# Editing a minibinder against phosphoribosylanthranilate isomerase

The target was phosphoribosylanthranilate isomerase from Flavobacteriales.

Target sequence: MDKKNICGLSETELEELKEKHGFLIVGTISQGESQYNAIFKEPDFKTLEATGSIAKNNEIKGTKALYDNCIVKADHEIENRDFLKLKSVECVANHMNSFSTSVKNL

Starting binder: SDEEAREKAKEIVATIAIFLAFGLYLDAVAEGNSLDEFEDRILALAREMREKHGLVFDDESRRLVREKYERYKEELRQ

Here is the predicted structure of the unmutated complex.
């Protein structure tokens, strides 16, 4: 058994998804001893603009739109529980936030 | 144009902040955080976004914190 069967995918299947979509984001939600995984592609700027505009008025709808636009594969538990869907999108936001800028020399 | 790129980057950072702040609402619902605990976490996020990206949360978003806390606490429980 492959120890890294993320979302039930083999390493070969994961590589195929990387070739198709480019960089992949793997989000893990922990609930007690259980872990649930989702695989996202990076949002492009148009997706962020569109979903961000929705989110300004309705954060639930905007977060679901970001999920729908970026989701590649998710564990069954995430697909079937709206709360986990919404929570899983945080990994996309954290990824996008991981880029930093310096303003120290103003 | 460099000005257009900078304004676009600011919009993207603000969008990221919206999604991160919503994650704090989800945490408050799941963990049962008090309003005071939630507000502290929102202020910590605001400080992080200012330090990392120069983003300043606007006053409208700050005023809506209590209203959103109560609304999402009810909506997300169902």

All structures and binding outcomes here were predicted by computer, and none was checked by experiment.

## Round 1: L26N + H53Q

In the starting binder, Leu26 of helix 1 lay against target Phe83, Leu86 and Lys87, while His53 of helix 2 hydrogen-bonded to target Asn97. With both replaced, computed binding fell sharply, and the binder could not be placed reliably. Asparagine probably suited the largely hydrophobic patch poorly, although the histidine may also have mattered.

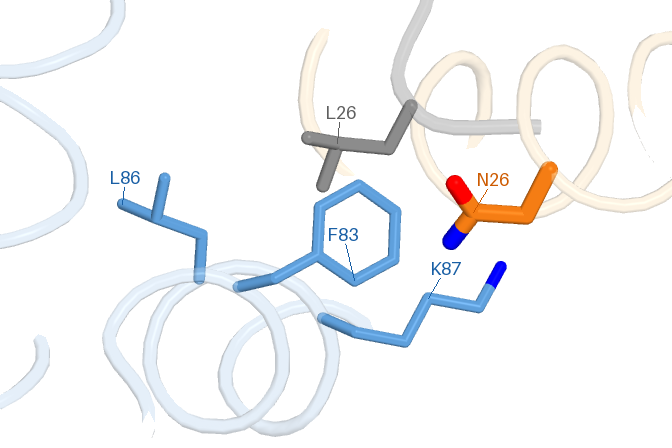
L26N is laid onto the earlier pose near target Phe83, Leu86 and Lys87, with the old side chain gray, the new one orange and target residues blue. The close-ups each come from a single predicted structure, whose polar contacts are dashed; only those that persist from model to model count as bonds in the text.

## Round 2: I16V + R71T

Binder Ile16 rested on target Met96 and Asn97, and Arg71 of helix 3 grazed target Glu59. Computed binding held about level, so the starting design remained the running best. Val16 kept Asn97 but lost Met96, and Thr71 made no lasting contact. Small gains and losses elsewhere may have balanced out.

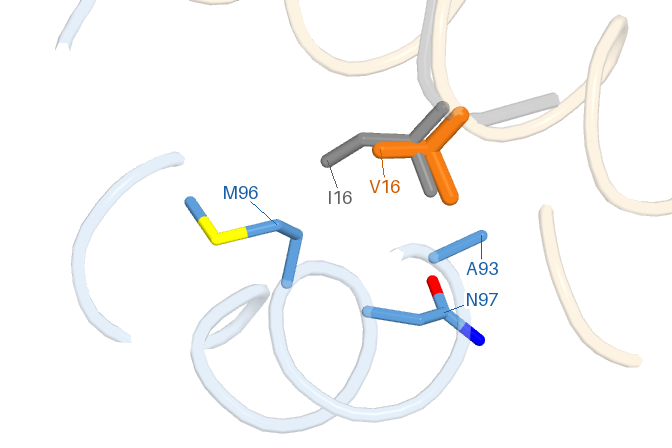
I16V is shown with target Ala93, Met96 and Asn97.

## Round 3: A44P + E70P

Neither binder Ala44, in helix 2, nor Glu70, in helix 3, had a steady partner on the target. The two prolines sent computed binding far down and left the pose uncertain. Proline lacks the amide hydrogen needed for helical hydrogen bonding, so the damage was probably to the binder's own fold.

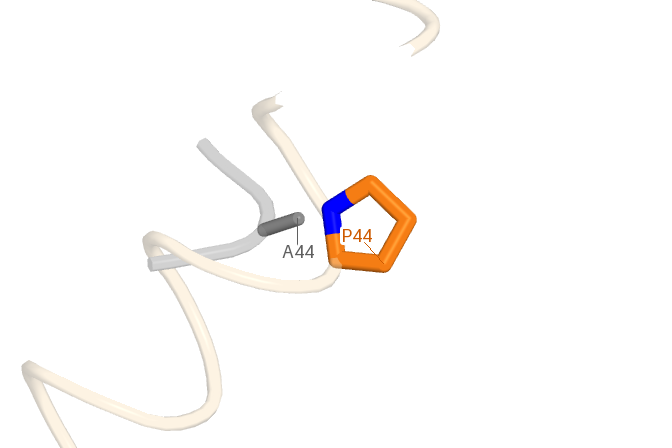
A44P is laid onto the earlier pose, with no target residue close enough to draw.

## Round 4: K10R + E75I

Binder Lys10 made no lasting target contact, and Glu75 of helix 3 only brushed target Ile60. Computed binding went up, and this variant became the running best. Arg10 still had no partner, and Ile75 met Ile60 just as lightly, so the contacts did not explain the gain. Removing a charge beside a hydrophobic residue may have helped.

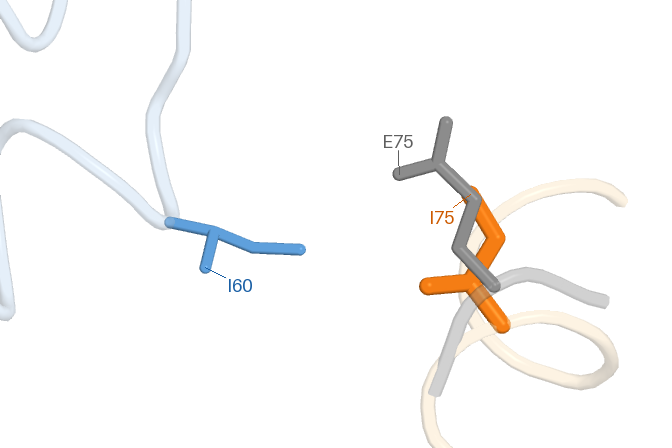
E75I is shown beside target Ile60.

## Round 5: F19V + M49H

The ring of binder Phe19 sat among target Thr51, Gly52, Ala55, Gly62, Thr63 and Leu66, whereas Met49 just reached target Asn97. Computed binding dropped steeply, with no dependable pose. Small target residues such as glycine and alanine leave room for a large side chain, and valine was probably too short to fill it. His49 could have added to the loss.

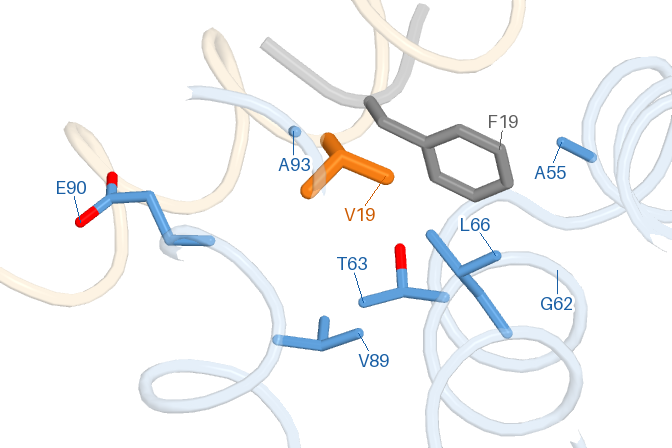
F19V is shown with target Ala55, Gly62, Thr63, Leu66, Val89, Glu90 and Ala93.

## Round 6: F22V + M49S

Binder Phe22 nestled against target Glu59, Ile60, Thr63 and Leu86, and Met49 lightly touched target Asn97. A large fall in computed binding followed, and the binder's position became unclear. Valine likely could not span the gap between Ile60 and Leu86, though the effect of shortening Met49 could not be separated out.

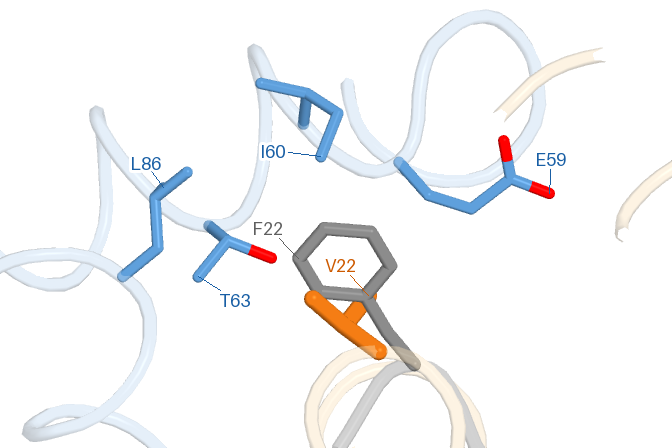
F22V is shown with target Glu59, Ile60, Thr63 and Leu86.

## Round 7: E11H + I12V

In the running best, Glu11 had no regular partner, and Ile12 leaned on target Phe45, Leu48 and Glu49. Computed binding was essentially unchanged, and the edits were not kept. His11 also stayed clear of the target, while Val12 retained only Phe45. This end of helix 1 appeared to tolerate a smaller hydrophobic residue.

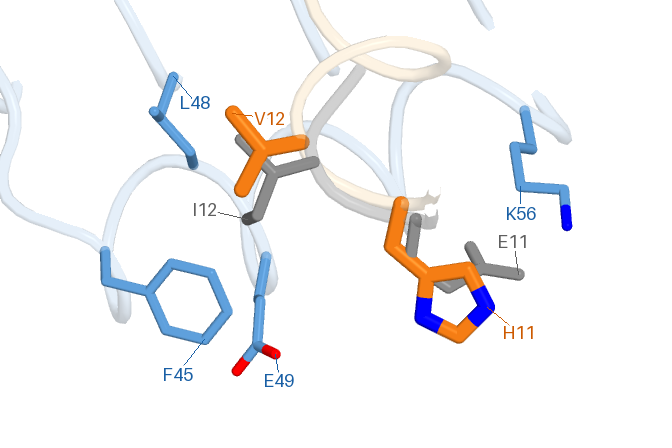
E11H + I12V is shown with target Phe45, Leu48, Glu49 and Lys56.

## Round 8: K52Q + Y72H

Binder Lys52 hydrogen-bonded to the backbone of target Asn97. Tyr72 lay across target Glu59 and Ile60 and hydrogen-bonded to Glu59. The pair of edits brought computed binding down. Gln52 merely skimmed Asn97 and target Thr101, and binder Glu48 lost its own hydrogen bond to Asn97. His72 preserved the Glu59 contacts but not Ile60. Either the thinner polar network or the lost hydrophobic contact could have been responsible.

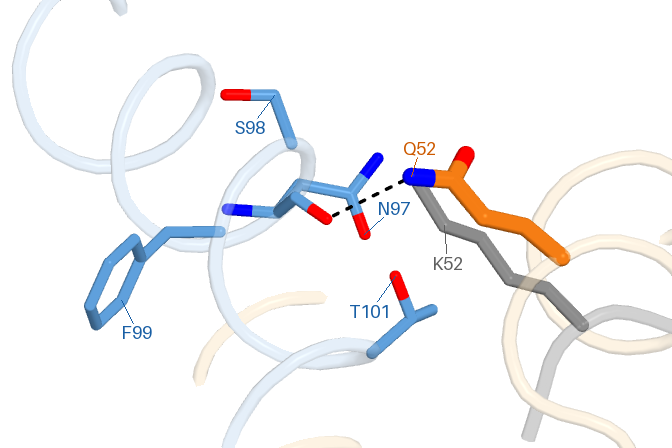
K52Q is shown with target Asn97, Ser98, Phe99 and Thr101.

## Round 9: G23S + L26Q

Binder Gly23 came just within reach of target Glu90, and Leu26 covered target Phe83, Leu86 and Lys87. Computed binding went down a long way, and no trustworthy pose emerged. As in round 1, an amide had replaced leucine on a hydrophobic patch, a plausible shared cause. Serine may also have crowded the space that glycine left free.

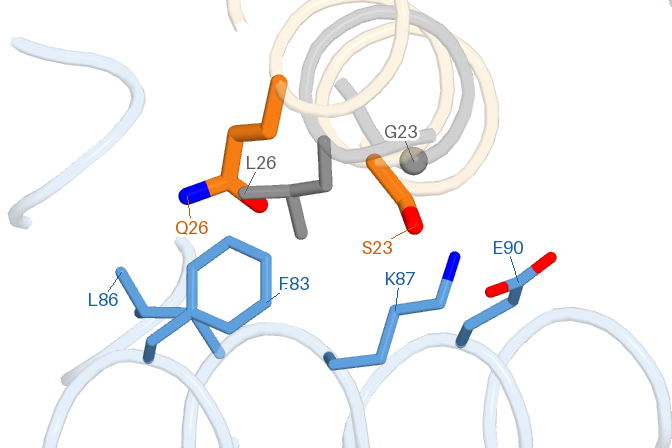
G23S + L26Q is shown with target Phe83, Leu86, Lys87 and Glu90.

## Round 10: R6L + F19S

Binder Arg6 grazed target Asn105, while Phe19 filled the hollow around target Ala55, Gly62 and Leu66. The result was much lower computed binding, without a reliable placement. Since Arg6 had little contact to lose, the likelier cause was small, polar Ser19 leaving the hollow empty.

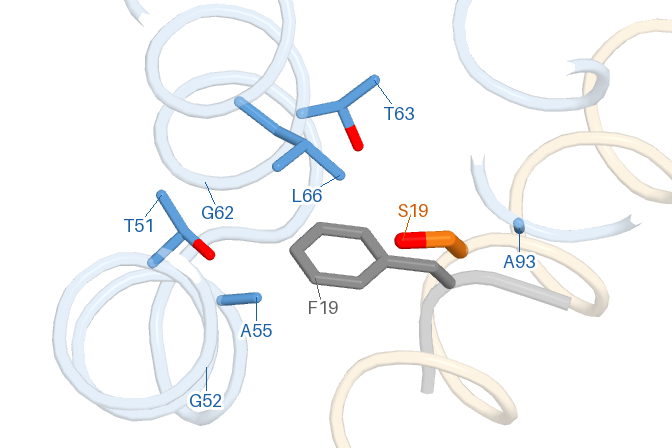
F19S is shown with target Thr51, Gly52, Ala55, Gly62, Thr63, Leu66 and Ala93.

## Round 11: F22W + V29Y

Both edits enlarged binder side chains: Phe22 touched target Glu59, Ile60, Thr63 and Leu86, and Val29 touched target Phe83. Computed binding declined steeply. Trp22 lost Leu86 but kept its other neighbors, and Tyr29 still met Phe83. These modest changes did not fully explain the fall, though the larger rings may have fitted awkwardly.

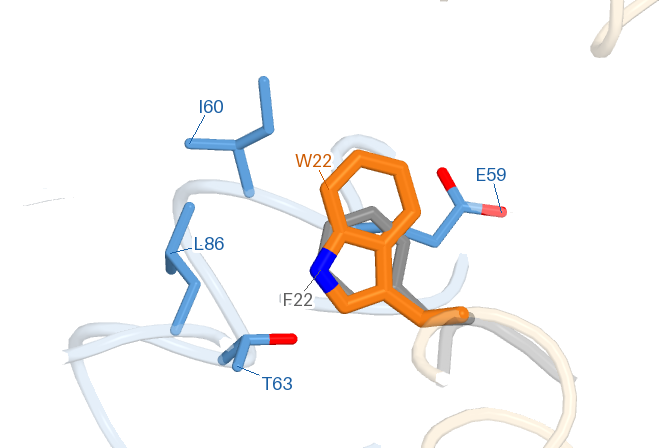
F22W is shown with target Glu59, Ile60, Thr63 and Leu86.

## Round 12: I16Q + F22Y

Binder Ile16 contacted target Met96 and Asn97, and Phe22 occupied the site between target Ile60 and Leu86. Computed binding plunged, and the pose could not be trusted. Both edits put polar groups on the hydrophobic face of helix 1, where shedding water was probably costly. Valine, tryptophan and tyrosine at position 22 had now all accompanied large losses, suggesting a site sensitive to both shape and polarity.

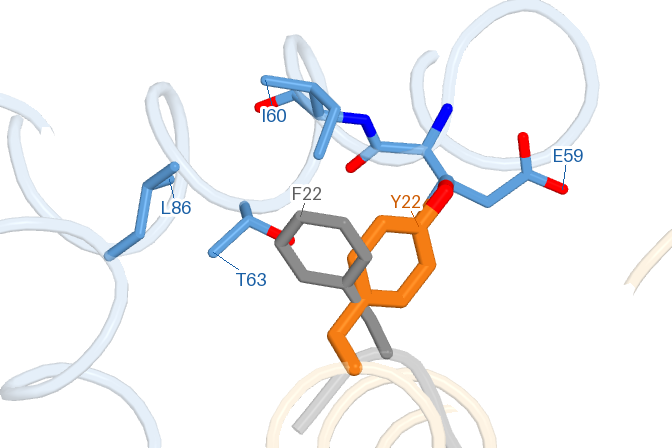
F22Y is shown with target Glu59, Ile60, Thr63 and Leu86.

## Round 13: L20T + D27E

Binder Leu20 lay along target Ala93, Asn94 and Asn97. Asp27 formed a salt bridge with target Lys87, close to the like charge of target Glu90. Here computed binding went far down. Thr20 only skimmed Ala93 and Asn94, and Glu27 lost the salt bridge while remaining near Glu90. Weaker packing and uncompensated repulsion probably both contributed.

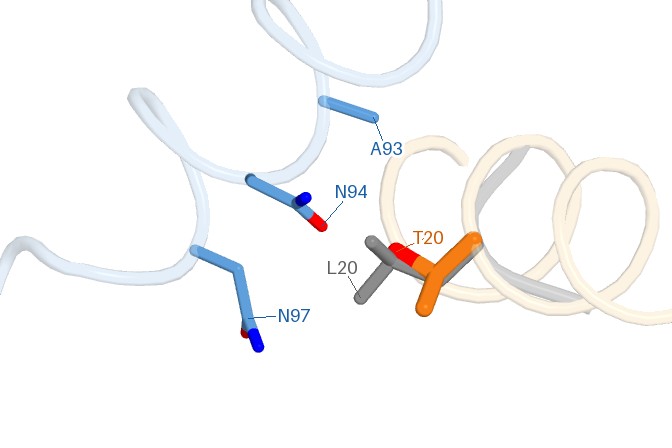
L20T is shown with target Ala93, Asn94 and Asn97.

## Round 14: F19S + L26F

Binder Phe19 sat in the hollow by target Ala55 and Gly62, and Leu26 rested on target Phe83, Leu86 and Lys87. Computed binding fell heavily, leaving no credible pose. Ser19 had accompanied a similar loss in round 10 and was the likely common cause, so little could be inferred about Phe26.

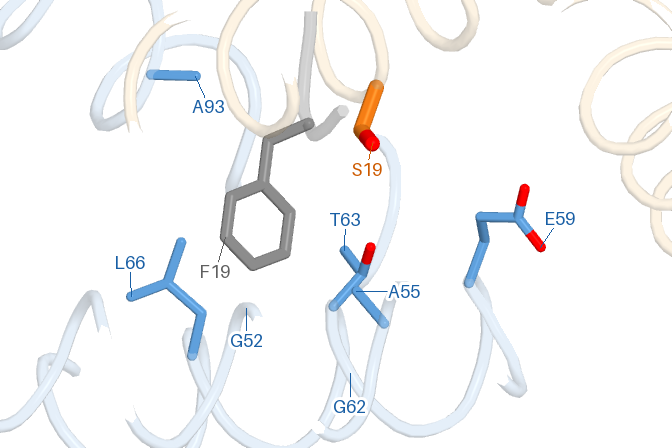
F19S is laid onto the earlier pose near target Gly52, Ala55, Glu59, Gly62, Thr63, Leu66 and Ala93.

## Round 15: R6E + L20P

Binder Arg6 brushed target Asn105, and Leu20 met target Ala93, Asn94 and Asn97. Computed binding went down. Glu6 had no stable contact, and Pro20 kept only Ala93. Binder Thr15, Ile16 and Phe22 also lost target Leu48, Met96 and Leu86, respectively, suggesting that proline had distorted helix 1.

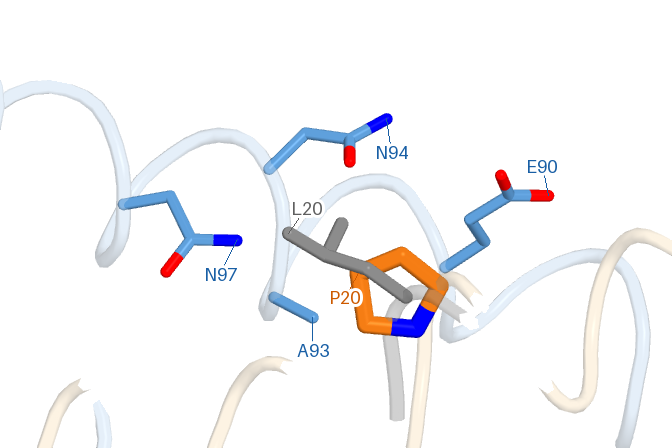
L20P is shown with target Glu90, Ala93, Asn94 and Asn97.

## Round 16: K8V + L20F

In the running best, Lys8 made only slight contact with target Glu49, while Leu20 pressed against target Ala93, Asn94 and Asn97. The edits lowered computed binding. Val8 lost touch with the target. Phe20 kept leucine's partners, but binder Thr15 lost target Leu48, Phe19 lost target Gly52, and Glu48 lost its hydrogen bond to Asn97. The bulkier ring may have nudged the binder out of position.

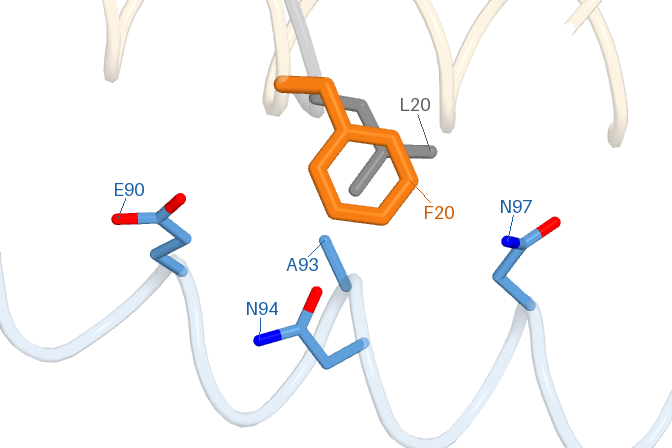
L20F is shown with target Glu90, Ala93, Asn94 and Asn97.

## Round 17: I18R + L76F

Binder Ile18 lay against target Ala55 and Lys56, and Leu76 of helix 3 against target Ile60 and Phe83. Computed binding rose, making this variant the running best. Arg18 kept the same neighbors, while Phe76 added target Leu86. Binder Ile75 settled onto Ile60 and Lys68 onto target Glu59, although Phe19 lost target Gly52. Fuller coverage of the hydrophobic patch was a plausible reason for the gain, but neither edit was tested alone.

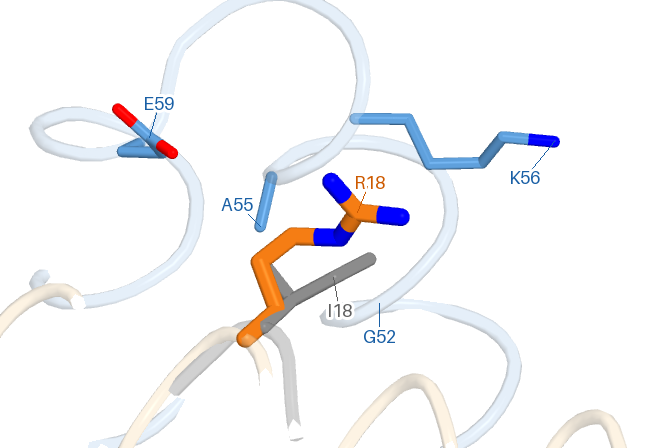
I18R is shown with target Gly52, Ala55, Lys56 and Glu59.

## Round 18: A30D + Y72W

Binder Ala30 touched target Phe83, and Tyr72 combined a hydrogen bond to target Glu59 with packing against Glu59 and target Ile60. Computed binding moved down. Asp30 met Phe83 and target Lys87 without forming a salt bridge. Trp72 lost the hydrogen bond and Ile60, and binder Phe22 lost target Leu86. Histidine had also given up Ile60, so tyrosine seemed better shaped for this site, though a charge beside Phe83 may have hurt too.

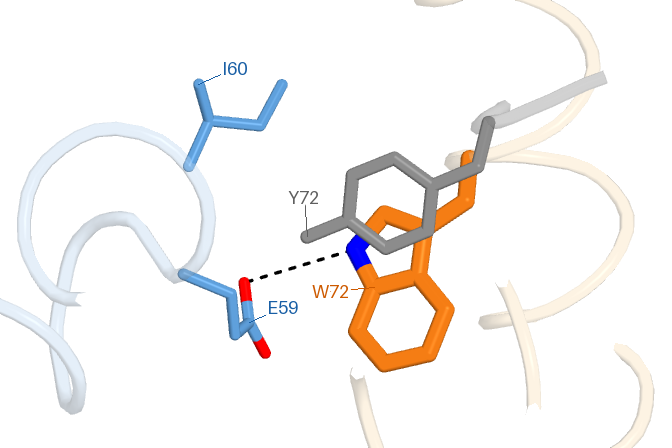
Y72W is shown with target Glu59 and Ile60.

## Round 19: I16Q + L20Q

Binder Ile16 and Leu20 together covered target Ala93, Asn94, Met96 and Asn97. With glutamine at both positions, computed binding fell far below that of the running best. Gln16 retained only Met96, while Gln20 touched Ala93 and Asn97 and gained hydrogen bonds to Asn94 and Asn97. Binder Glu48 lost its bond to Asn97, and Lys8 its salt bridge with target Glu49. The new hydrogen bonds apparently could not make up for these losses and the removal of hydrophobic surface.

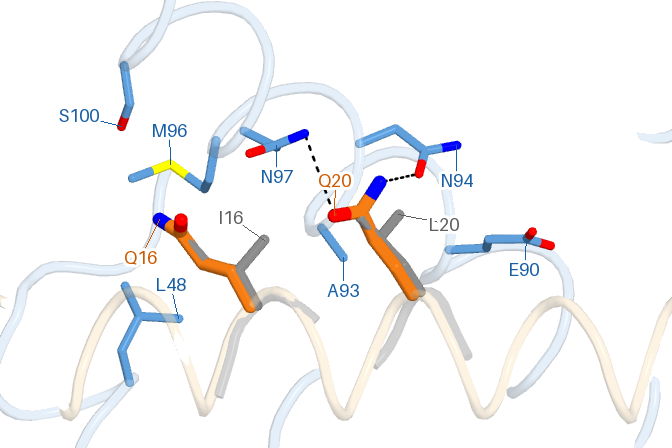
I16Q + L20Q is shown with target Leu48, Glu90, Ala93, Asn94, Met96, Asn97 and Ser100.

## The resulting design

The best design overall came from round 17 and carried K10R + I18R + E75I + L76F. Its computed binding was far above that of the starting binder, and its interface was predicted with confidence.

Final binder: SDEEAREKAREIVATIARFLAFGLYLDAVAEGNSLDEFEDRILALAREMREKHGLVFDDESRRLVREKYERYKEIFRQ

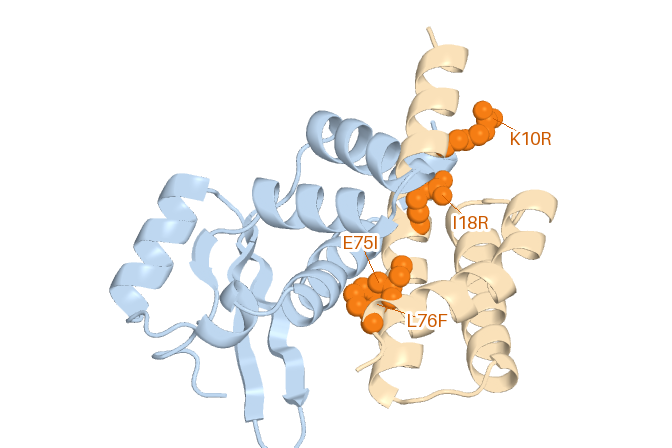
The final complex is shown with the target pale blue, the binder pale orange and the side chains that differ from the start as orange spheres.

## What this target wanted from a binder

Because the edits came in pairs, preferences at single positions remained inferences. The predictions favored a hydrophobic face on binder helix 1: Phe19 in the hollow around target Ala55, Gly62 and Leu66, Phe22 between target Ile60 and Leu86, Leu20 against target Ala93, and Leu26 on target Phe83 and Leu86. Binder positions 12 and 16 tolerated valine, and position 18 accepted arginine. On helix 3, the favored design placed hydrophobic Ile75 and Phe76 against target Ile60, with Phe76 extending to Phe83 and Leu86.

Around this core, the predictions favored keeping the polar contacts. Binder Glu48, Lys52 and His53 hydrogen-bonded to target Asn97, and Tyr72 to target Glu59. Binder Lys8, Asp27 and Lys68 formed salt bridges with target Glu49, Lys87 and Glu59, respectively.

The predictions argued against shrinking binder Phe19, resizing Leu20 or Phe22, replacing Tyr72 with rings that missed target Ile60, and putting polar side chains at binder positions 16, 19, 20, 22 or 26. They also disfavored proline within the helices, even away from the target.